# A nanobody against a phage ABA sandwich domain-containing protein

Target, a phage ABA sandwich domain-containing protein from Paenibacillaceae: MYLGEKDAKKLISLGFKRTYYVDEIAPFDIYKLNDDEWCVGGRIIPDEILLSPEEVYKNGLWLPNIYDLMLWLERNEFKYILSHNYEGLLYRIEVFDEDKNILVKAKGGTVENVLFKAISKLLEMKI

Starting nanobody, numbered sequentially rather than by an antibody scheme: QVQLVESGGGLVQPRGSLRLSCAASGFVDGIARTSWYRQAPGKEREMVSTIYKVTGRTNYSDSVKGRFTISRDNAKNTVYLHMNSLKPEDTAVYYCNARVGDDSPWGQGTQVTVSS

In silico complex, binder last:
């Protein structure tokens, strides 16, 4: 339940940044370094190479999970309704500004996909 | 931990212009929005203008619409308040405020005085 490399790279290119755990290790964060996906801490790695958390943060690609994406919306003061359609088997999100106007909408087959689409649209709205 | 420092206040003539700056330091990536407030002697602090970091959306109080413009320089982590057509009623201490998660740090304020 975390973004794949392609979608994570797109968010980063649009200016997506971590809004919590900036100064602390988050033990369940997933990073991709080369062909490997790791939890932060570098304790279990292929080829018996132990990396420090700082090395993973510096060189790895962060793969945000559903919670990270929702927290990003909340920390940036976006209000949203995330829903699952009984009949369509679809997830839908509506994101609102401070005046309850809809800023963006998205649909997707997974929660992380719909959150990815909404956040991408919000970042693309930047003047 | 975000620190805000206002600058640019001073004495100006009616119909004059002034630019205030709010420079942010520390964990600036956590700022969701930055606002200008003002407080005249004996009055309640009131919102003047807000800018949202992600979308760039802006809001203004009715008393300043059309005269004041808020803007952001992302490279300098600085928010500006461009004040035009100043009136004696705009005389106040102007404060910068940011929203950072559950925190709302304030700057120390900068005095704007419009001579009558």
């Amino acid at each position: 339940m975390y973004l794949g490399e392609k979608d994570a790279k797109k968010l980063i290119s649009l200016g997506f940044k971590r809004t919590y755990y900036v100064d602390e290790i988050a033990p369940f964060d997933i990073y991709k370094l080369n062909d490997d996906e790791w939890c932060v801490g570098g304790r279990i790695i292929p080829d018996e190479i132990l990396l420090s958390p700082e090395e993973v943060y510096k060189n790895g690609l962060w793969l945000p999970n559903i919670y990270d994406l929702m927290l990003w919306l909340e920390r940036n003061e976006f209000k949203y309704i995330l829903s699952h359609n009984y009949e369509g088997l679809l997830y839908r999100i509506e994101v609102f500004d401070e005046d309850k106007n809809i800023l963006v909408k998205a649909k997707g087959g997974t929660v992380e996909n719909v959150l990815f689409k909404a956040i991408s649209k919000l970042l693309e709205m930047k003047i | 931990q975000v620190q805000l420092v206002e600058s640019g206040g001073g004495l100006v003539q009616p119909r004059g212009s002034l630019r205030l700056s709010c420079a942010a330091s520390g964990f600036v990536d956590g700022i969701a929005r930055t606002s200008w407030y003002r407080q005249a002697p004996g009055k309640e602090r009131e919102m003047v203008s807000t800018i949202y970091k992600v979308t760039g959306r802006t809001n203004y109080s009715d008393s300043v619409k059309g005269r004041f413009t808020i803007s952001r320089d992302n490279a300098k982590n600085t928010v500006y308040l461009h004040m035009n057509s100043l009136k004696p009623e705009d005389t106040a201490v102007y404060y910068c405020n940011a929203r950072v998660g559950d925190d709302s740090p304030w700057g120390q304020g900068t005095q704007v005085t419009v001579s009558s």

Plausible as they may be, all structures and binding effects here are computed, not measured.

## Arg33 to Lys, Gly56 to Asp and Arg57 to Ala

This mutant changes the binder's Arg33 to Lys in CDR1, and Gly56 to Asp and Arg57 to Ala in CDR2. Arg33 forms a salt bridge with target Glu77, Arg57 pairs with target Asp97 and Glu98, and Gly56 has no consistent partner.

The prediction is that these swaps greatly weaken binding, so the starting design remains the parent sequence, on which mutants are built. No reliable bound structure emerges. Removing a positive charge and adding a negative one near target acids is probably unfavorable, though no single swap can be blamed.

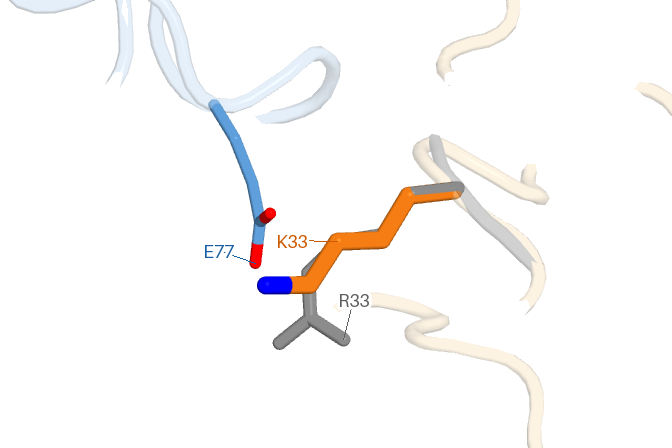
Arg33 to Lys, overlaid on the parent's pose, with the old side chain gray, the new one orange and target Glu77 blue. Throughout, dashed lines are the polar contacts of just the one model drawn; the description keeps to bonds found in a majority of the models.

## Asp102 to Glu

Swapping Asp102 to Glu lengthens a CDR3 side chain that makes no lasting contact with the target.

For this variant, the interface is predicted to bind about the same, and the parent is kept. Glutamate finds no steady partner either, which probably explains the indifference.

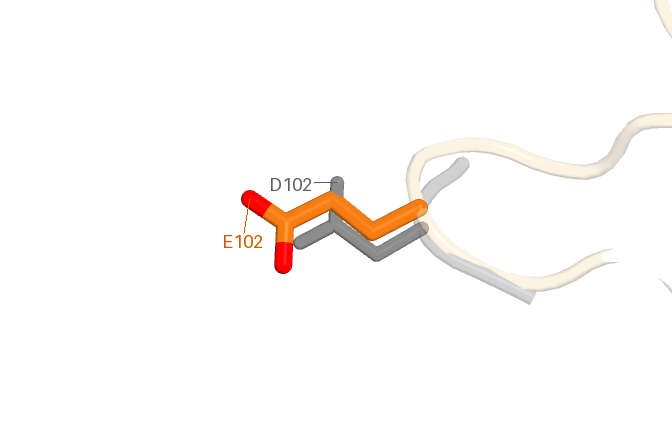
Asp102 to Glu, with no target residue near enough to draw.

## Phe27 to Tyr

In CDR1, Phe27 rests against target Thr19. Changing Phe27 to Tyr adds a hydroxyl to the ring.

The Tyr27 form is expected to grip the target less tightly and is set aside. Its placement is uncertain, but a hydroxyl can be costly if it gives up water without gaining a hydrogen bond.

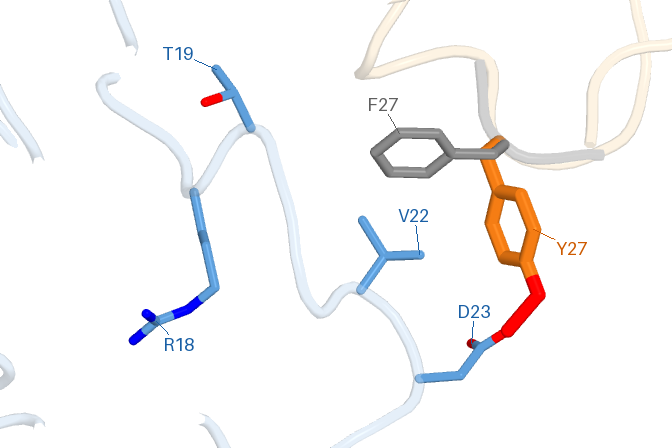
Phe27 to Tyr beside target Arg18, Thr19, Val22 and Asp23.

## Tyr52 to Asn

Tyr52 in CDR2 lies against target Glu98. Swapping Tyr52 to Asn replaces its ring with a short amide.

With this swap, the modelled complex seems more loosely bound, so the parent stands. The new contacts cannot be assigned with confidence. Asparagine may offer too little surface to stand in for a ring.

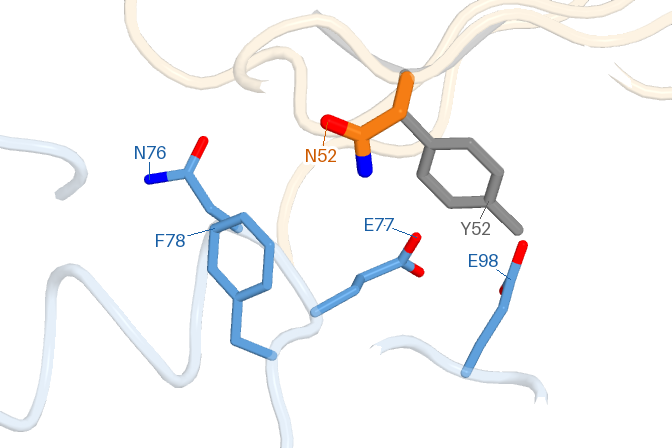
Tyr52 to Asn near target Asn76, Glu77, Phe78 and Glu98.

## Tyr52 to Val, Lys53 to Leu and Arg99 to Tyr

Here Tyr52 to Val and Lys53 to Leu in CDR2 accompany Arg99 to Tyr in CDR3. Tyr52 touches target Glu98, Lys53 has no regular contact, and Arg99 forms a salt bridge with target Glu77.

Within the binder, these changes sharply decrease predicted affinity, and none is kept. The mutant has no convincing docked position. Losing a ring and positive charges near an acidic surface could all contribute.

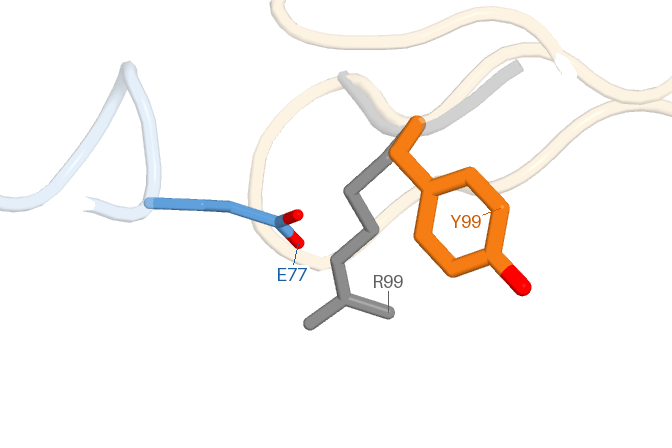
Arg99 to Tyr, overlaid on the parent's pose, beside target Glu77.

## Asp29 to Tyr

Asp29 in CDR1 forms a salt bridge with target Lys17. Changing Asp29 to Tyr puts a large neutral ring in its place.

The expectation is that this swap weakens binding severely, and it is dropped. No dependable structure shows why. Both charge and size change, and the ring may simply be too bulky to sit beside this target loop.

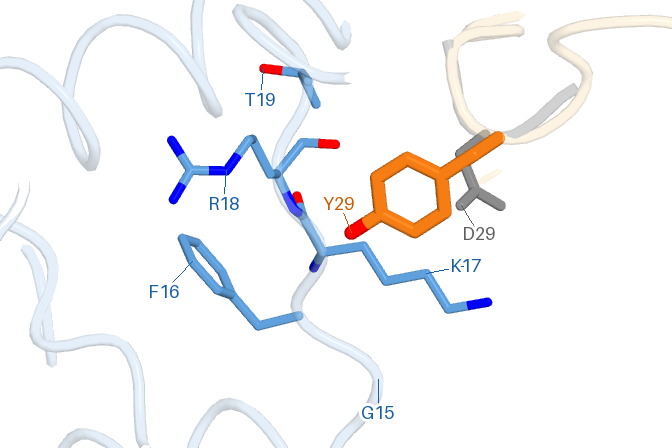
Asp29 to Tyr, overlaid on the parent's pose, beside target Gly15 through Thr19.

## Phe27 to Leu

Swapping Phe27 to Leu keeps a hydrophobic side chain where CDR1 meets target Thr19, but removes the ring.

For this variant, the computed interface binds worse, so phenylalanine stays. The bound arrangement is unresolved. Together with the tyrosine mutant, this suggests a preference for a flat, wholly nonpolar ring.

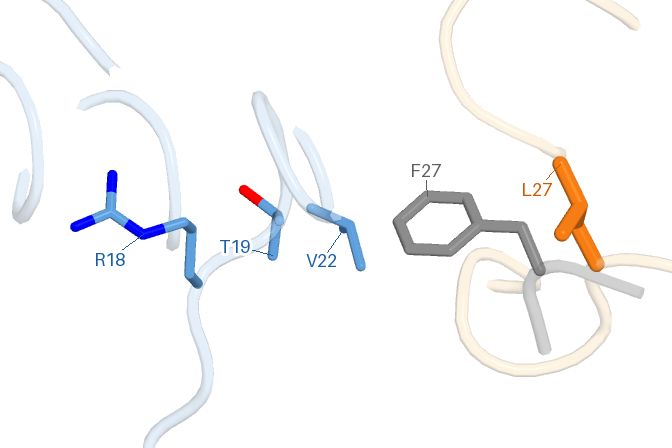
Phe27 to Leu near target Arg18, Thr19 and Val22.

## Thr55 to Pro

This mutant changes Thr55 to Pro, where CDR2 leans on target Phe78.

The Pro55 form is predicted to hold the target far less tightly and is discarded. It cannot be placed reliably. Proline restricts the backbone and lacks an amide hydrogen, so it may distort the CDR2 turn.

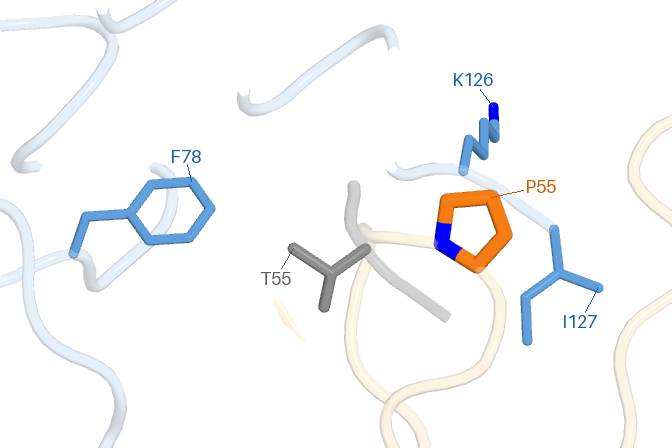
Thr55 to Pro, overlaid on the parent's pose, with target Phe78, Lys126 and Ile127.

## Gly101 to Leu

Gly101 in CDR3 only grazes target Arg75. Changing Gly101 to Leu adds a sizeable hydrophobic side chain.

With leucine, the predicted complex seems much more loosely bound, and glycine is retained. No trustworthy pose results. The loop may need the small size of glycine, or the backbone angles that it allows.

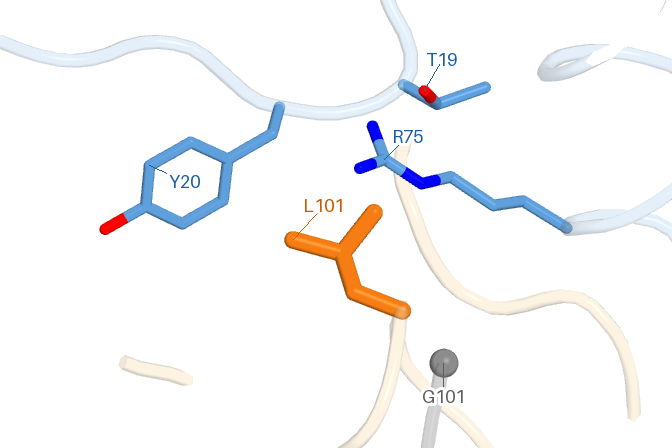
Gly101 to Leu near target Thr19, Tyr20 and Arg75.

## Gly101 to Thr

Swapping Gly101 to Thr puts a modest polar side chain at the same glancing contact with target Arg75.

This change decreases the binder's predicted affinity, so the parent stands. Thr101 now packs against target Arg75, but binder Arg99 loses its packing against target Glu77. A side chain here may shift CDR3, gaining a contact at the expense of a more useful one.

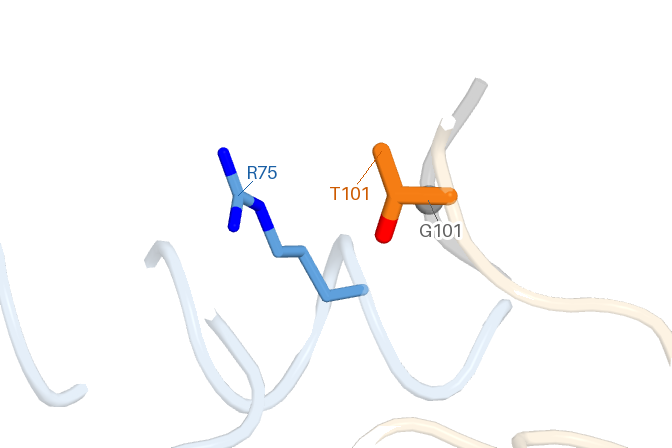
Gly101 to Thr beside target Arg75.

## Tyr52 to His

Changing Tyr52 to His replaces the CDR2 ring that touches target Glu98 with a smaller, nitrogen-containing one.

The prediction is that this swap strengthens binding, and the mutant becomes the parent sequence. His52 hydrogen-bonds to the backbone of target Asn76 and rests against target Phe78. Binder Arg57 also shifts its packing from target Asp97 to Leu103. Histidine probably suits the site by combining a ring, which asparagine lacks, with a well-placed hydrogen-bonding group.

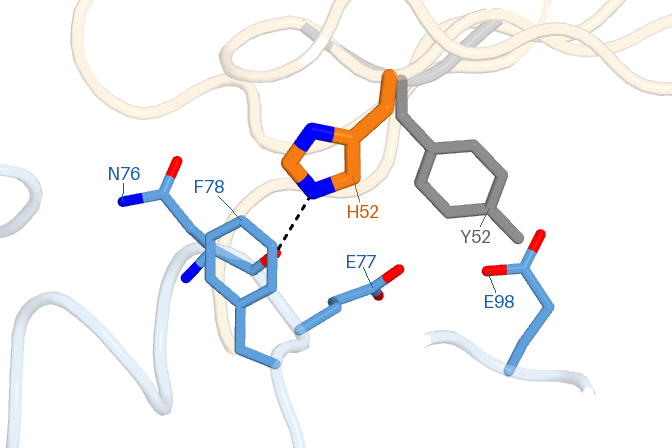
Tyr52 to His among target Asn76, Glu77, Phe78 and Glu98.

## Thr55 to Ile

Binder Thr55 touches target Phe78. Swapping Thr55 to Ile keeps the branched shape but makes it larger and nonpolar.

For this variant, the interface is computed to bind better, and Ile55 joins His52 in the parent. Isoleucine still meets target Phe78 and also reaches Leu103, Met125 and Ile127, while binder Arg57 moves its packing from target Leu103 back to Asp97. Covering this hydrophobic patch, and so shielding it from water, is the likely benefit.

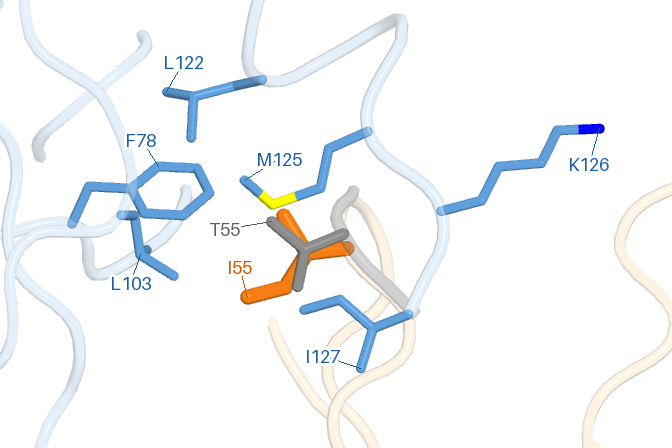
Thr55 to Ile with target Phe78, Leu103, Leu122, Met125, Lys126 and Ile127.

## Asn59 to Thr

Asn59 in CDR2 hydrogen-bonds to target Glu98. Changing Asn59 to Thr leaves a polar group with a shorter reach.

The Thr59 form is expected to grip about as tightly, and the parent is unchanged. Threonine only brushes target Glu98. The original hydrogen bond may be worth little, as is common where water competes for the same groups.

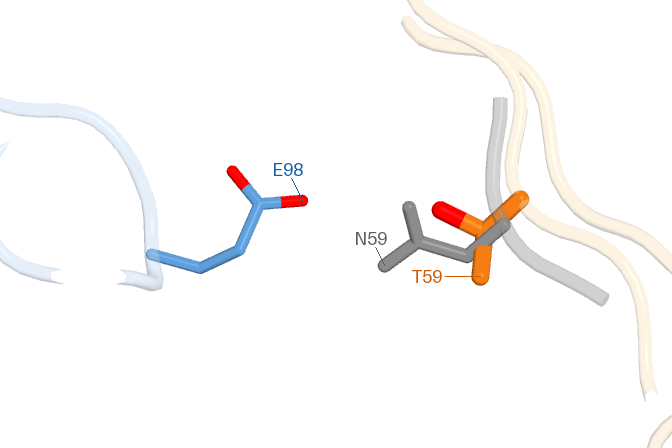
Asn59 to Thr beside target Glu98.

## Lys53 to Arg, Val54 to Ile and Arg57 to Lys

This mutant combines Lys53 to Arg, Val54 to Ile and Arg57 to Lys in CDR2. Lys53 has no stable partner, and Val54 sits against target Trp72, Asn76 and Phe78. Arg57 touches target Ile127 and forms a salt bridge with target Asp97.

With these swaps, the modelled complex seems more tightly bound, and all three enter the parent sequence. Arg53 hydrogen-bonds to target Asn76, Ile54 keeps valine's partners, and Lys57 forms salt bridges with target Asp97, Glu98 and Asp99. Binder Arg33 also gains packing against target Glu77. Better charge pairing, the new hydrogen bond and a fuller hydrophobic fit may each help, but their effects cannot be separated.

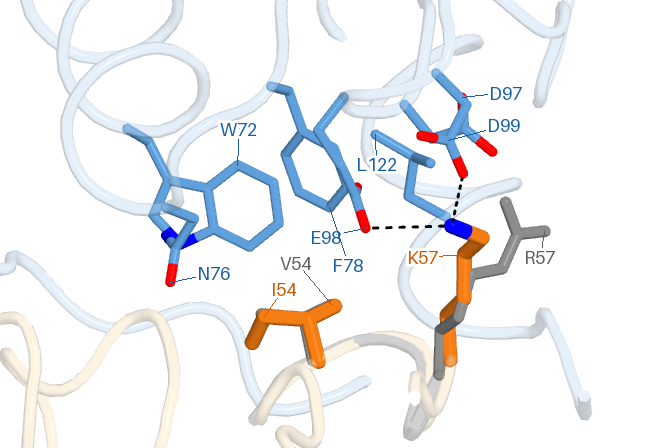
Val54 to Ile and Arg57 to Lys, with target Trp72, Asn76, Phe78, Asp97, Glu98, Asp99 and Leu122.

## Asp29 to Ser, Ile55 to Val and Asn59 to Leu

The binder's swaps here are Asp29 to Ser, Ile55 to Val and Asn59 to Leu. Asp29 pairs with target Lys17, Ile55 covers the hydrophobic patch, and Asn59 hydrogen-bonds to target Glu98.

Together, these changes decrease predicted affinity and are not carried forward. Ser29 loses the salt bridge but still touches target Lys17 and hydrogen-bonds to the backbone of target Arg18. Val55 reaches only target Phe78, and Leu59 has no lasting contact, although binder Ile54 picks up target Leu123. Reduced coverage of the patch is a plausible cause, but this mutant does not isolate it.

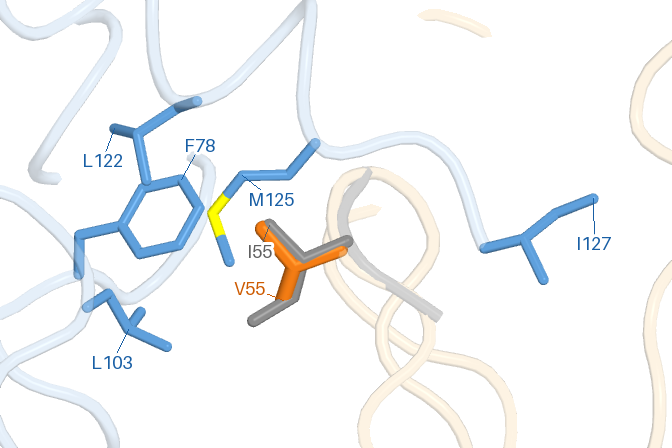
Ile55 to Val with target Phe78, Leu103, Leu122, Met125 and Ile127.

## Arg99 to Tyr

Binder Arg99 lies against target Glu77 and forms a salt bridge with it. This mutant changes Arg99 to Tyr alone.

The expectation is that the swap weakens binding, so arginine stays. Tyrosine keeps the packing but cannot pair charges, and binder Arg33 stops packing against the same glutamate. Target Glu77 appears to favor a positive partner over mere contact.

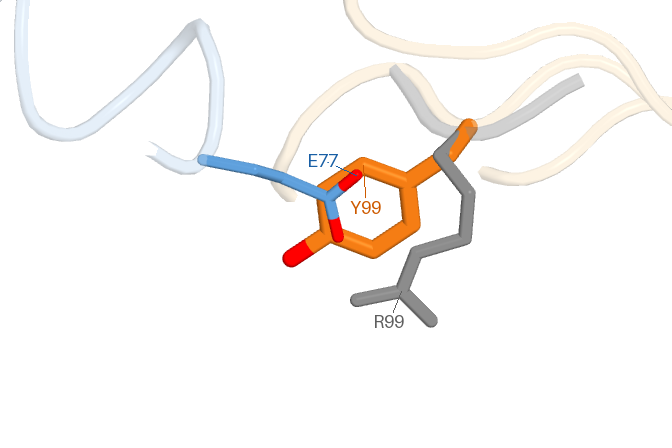
Arg99 to Tyr beside target Glu77.

## Gly56 to Thr, Arg99 to His and Gly101 to Pro

This mutant combines Gly56 to Thr in CDR2 with Arg99 to His and Gly101 to Pro in CDR3. Gly56 skims target Ile127, Arg99 pairs with target Glu77, and Gly101 grazes target Arg75.

For this variant, the interface is predicted to bind far worse, and the parent stands. Thr56 has no regular contact, His99 scarcely reaches target Glu77, and Pro101 rests on target Arg75. Binder Lys57 loses its packing against target Asp97 and its salt bridge with Glu98. Weaker charge pairing and less flexible loops could both be responsible.

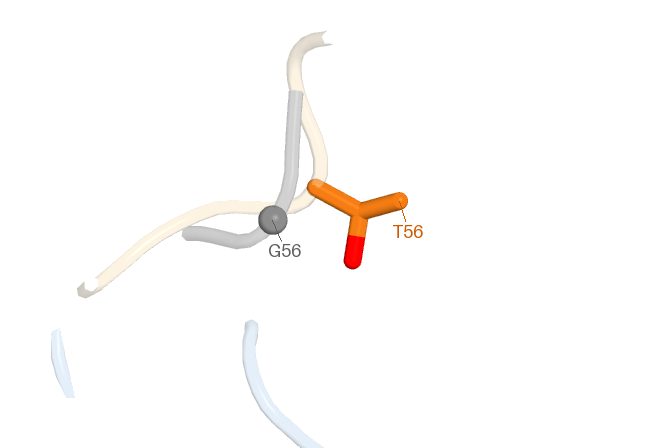
Gly56 to Thr, with no target residue close enough to show.

## Asp29 to Ser

Binder Asp29 touches target Lys17 and pairs with its charge. Here Asp29 to Ser is the only swap.

The Ser29 form is predicted to grip about as tightly, so the parent keeps aspartate. Serine stays against target Lys17 and hydrogen-bonds to the backbone of target Arg18, while binder Ile54 gains target Leu123. These contacts may offset the lost salt bridge. The result suggests that tyrosine's problem here is bulk, and that the earlier mutant containing Ser29 suffers from Val55, Leu59 or both.

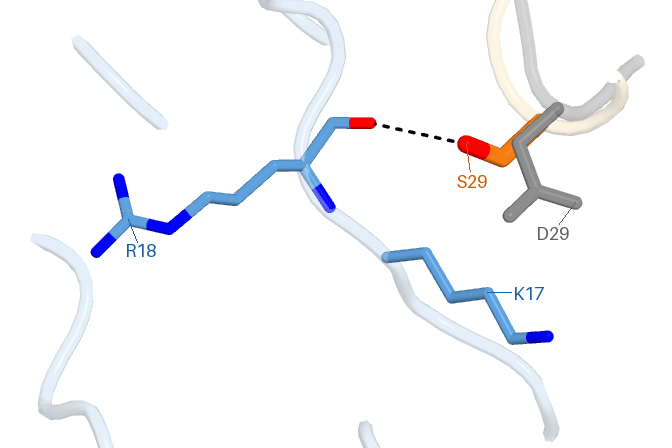
Asp29 to Ser beside target Lys17 and Arg18.

## The final design

The best design carries Tyr52 to His, Lys53 to Arg, Val54 to Ile, Thr55 to Ile and Arg57 to Lys, all in CDR2. It is predicted to bind far better than the starting nanobody, with moderate confidence in the modelled interface.

Final sequence: QVQLVESGGGLVQPRGSLRLSCAASGFVDGIARTSWYRQAPGKEREMVSTIHRIIGKTNYSDSVKGRFTISRDNAKNTVYLHMNSLKPEDTAVYYCNARVGDDSPWGQGTQVTVSS

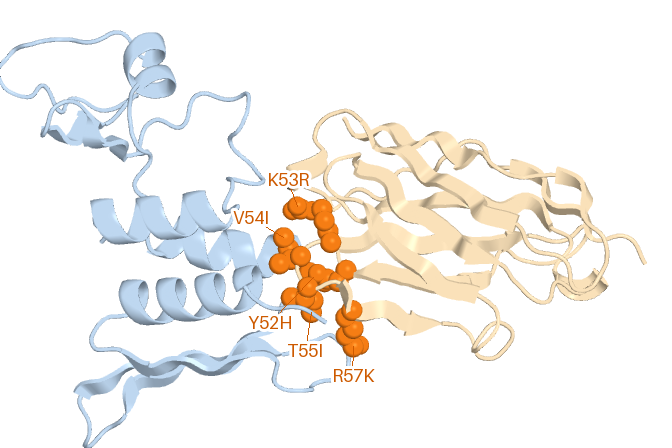
The whole final complex, with the target pale blue, the binder pale orange and side chains that differ from the start as orange spheres.

## What this target wants from a binder

The predictions favor a hydrophobic center flanked by positive charge. At binder position 55, isoleucine has the reach to cover target Phe78, Leu103, Met125 and Ile127. At position 52, histidine supplies both a ring against target Phe78 and a hydrogen bond to the backbone of target Asn76. Each is supported by a single swap. Binder Arg53, Ile54 and Lys57 are favored as a group, meeting target Asn76, the surface around Trp72 and the acidic loop from Asp97 to Asp99, respectively.

Outside CDR2, the predictions favor keeping binder Arg99 against target Glu77 and Phe27 against target Thr19 and Val22. Binder Arg33 also pairs with target Glu77 and Glu98, though it is never changed alone. Other binder positions are more forgiving: 29 accepts aspartate or serine, 59 asparagine or threonine, and 102 either acid.

The predictions argue against a bulky ring at binder position 29, tyrosine or leucine at 27, asparagine at 52, proline at 55 and replacing Gly101. They also disfavor mutants that strip positive charge from the loops facing the target's acids.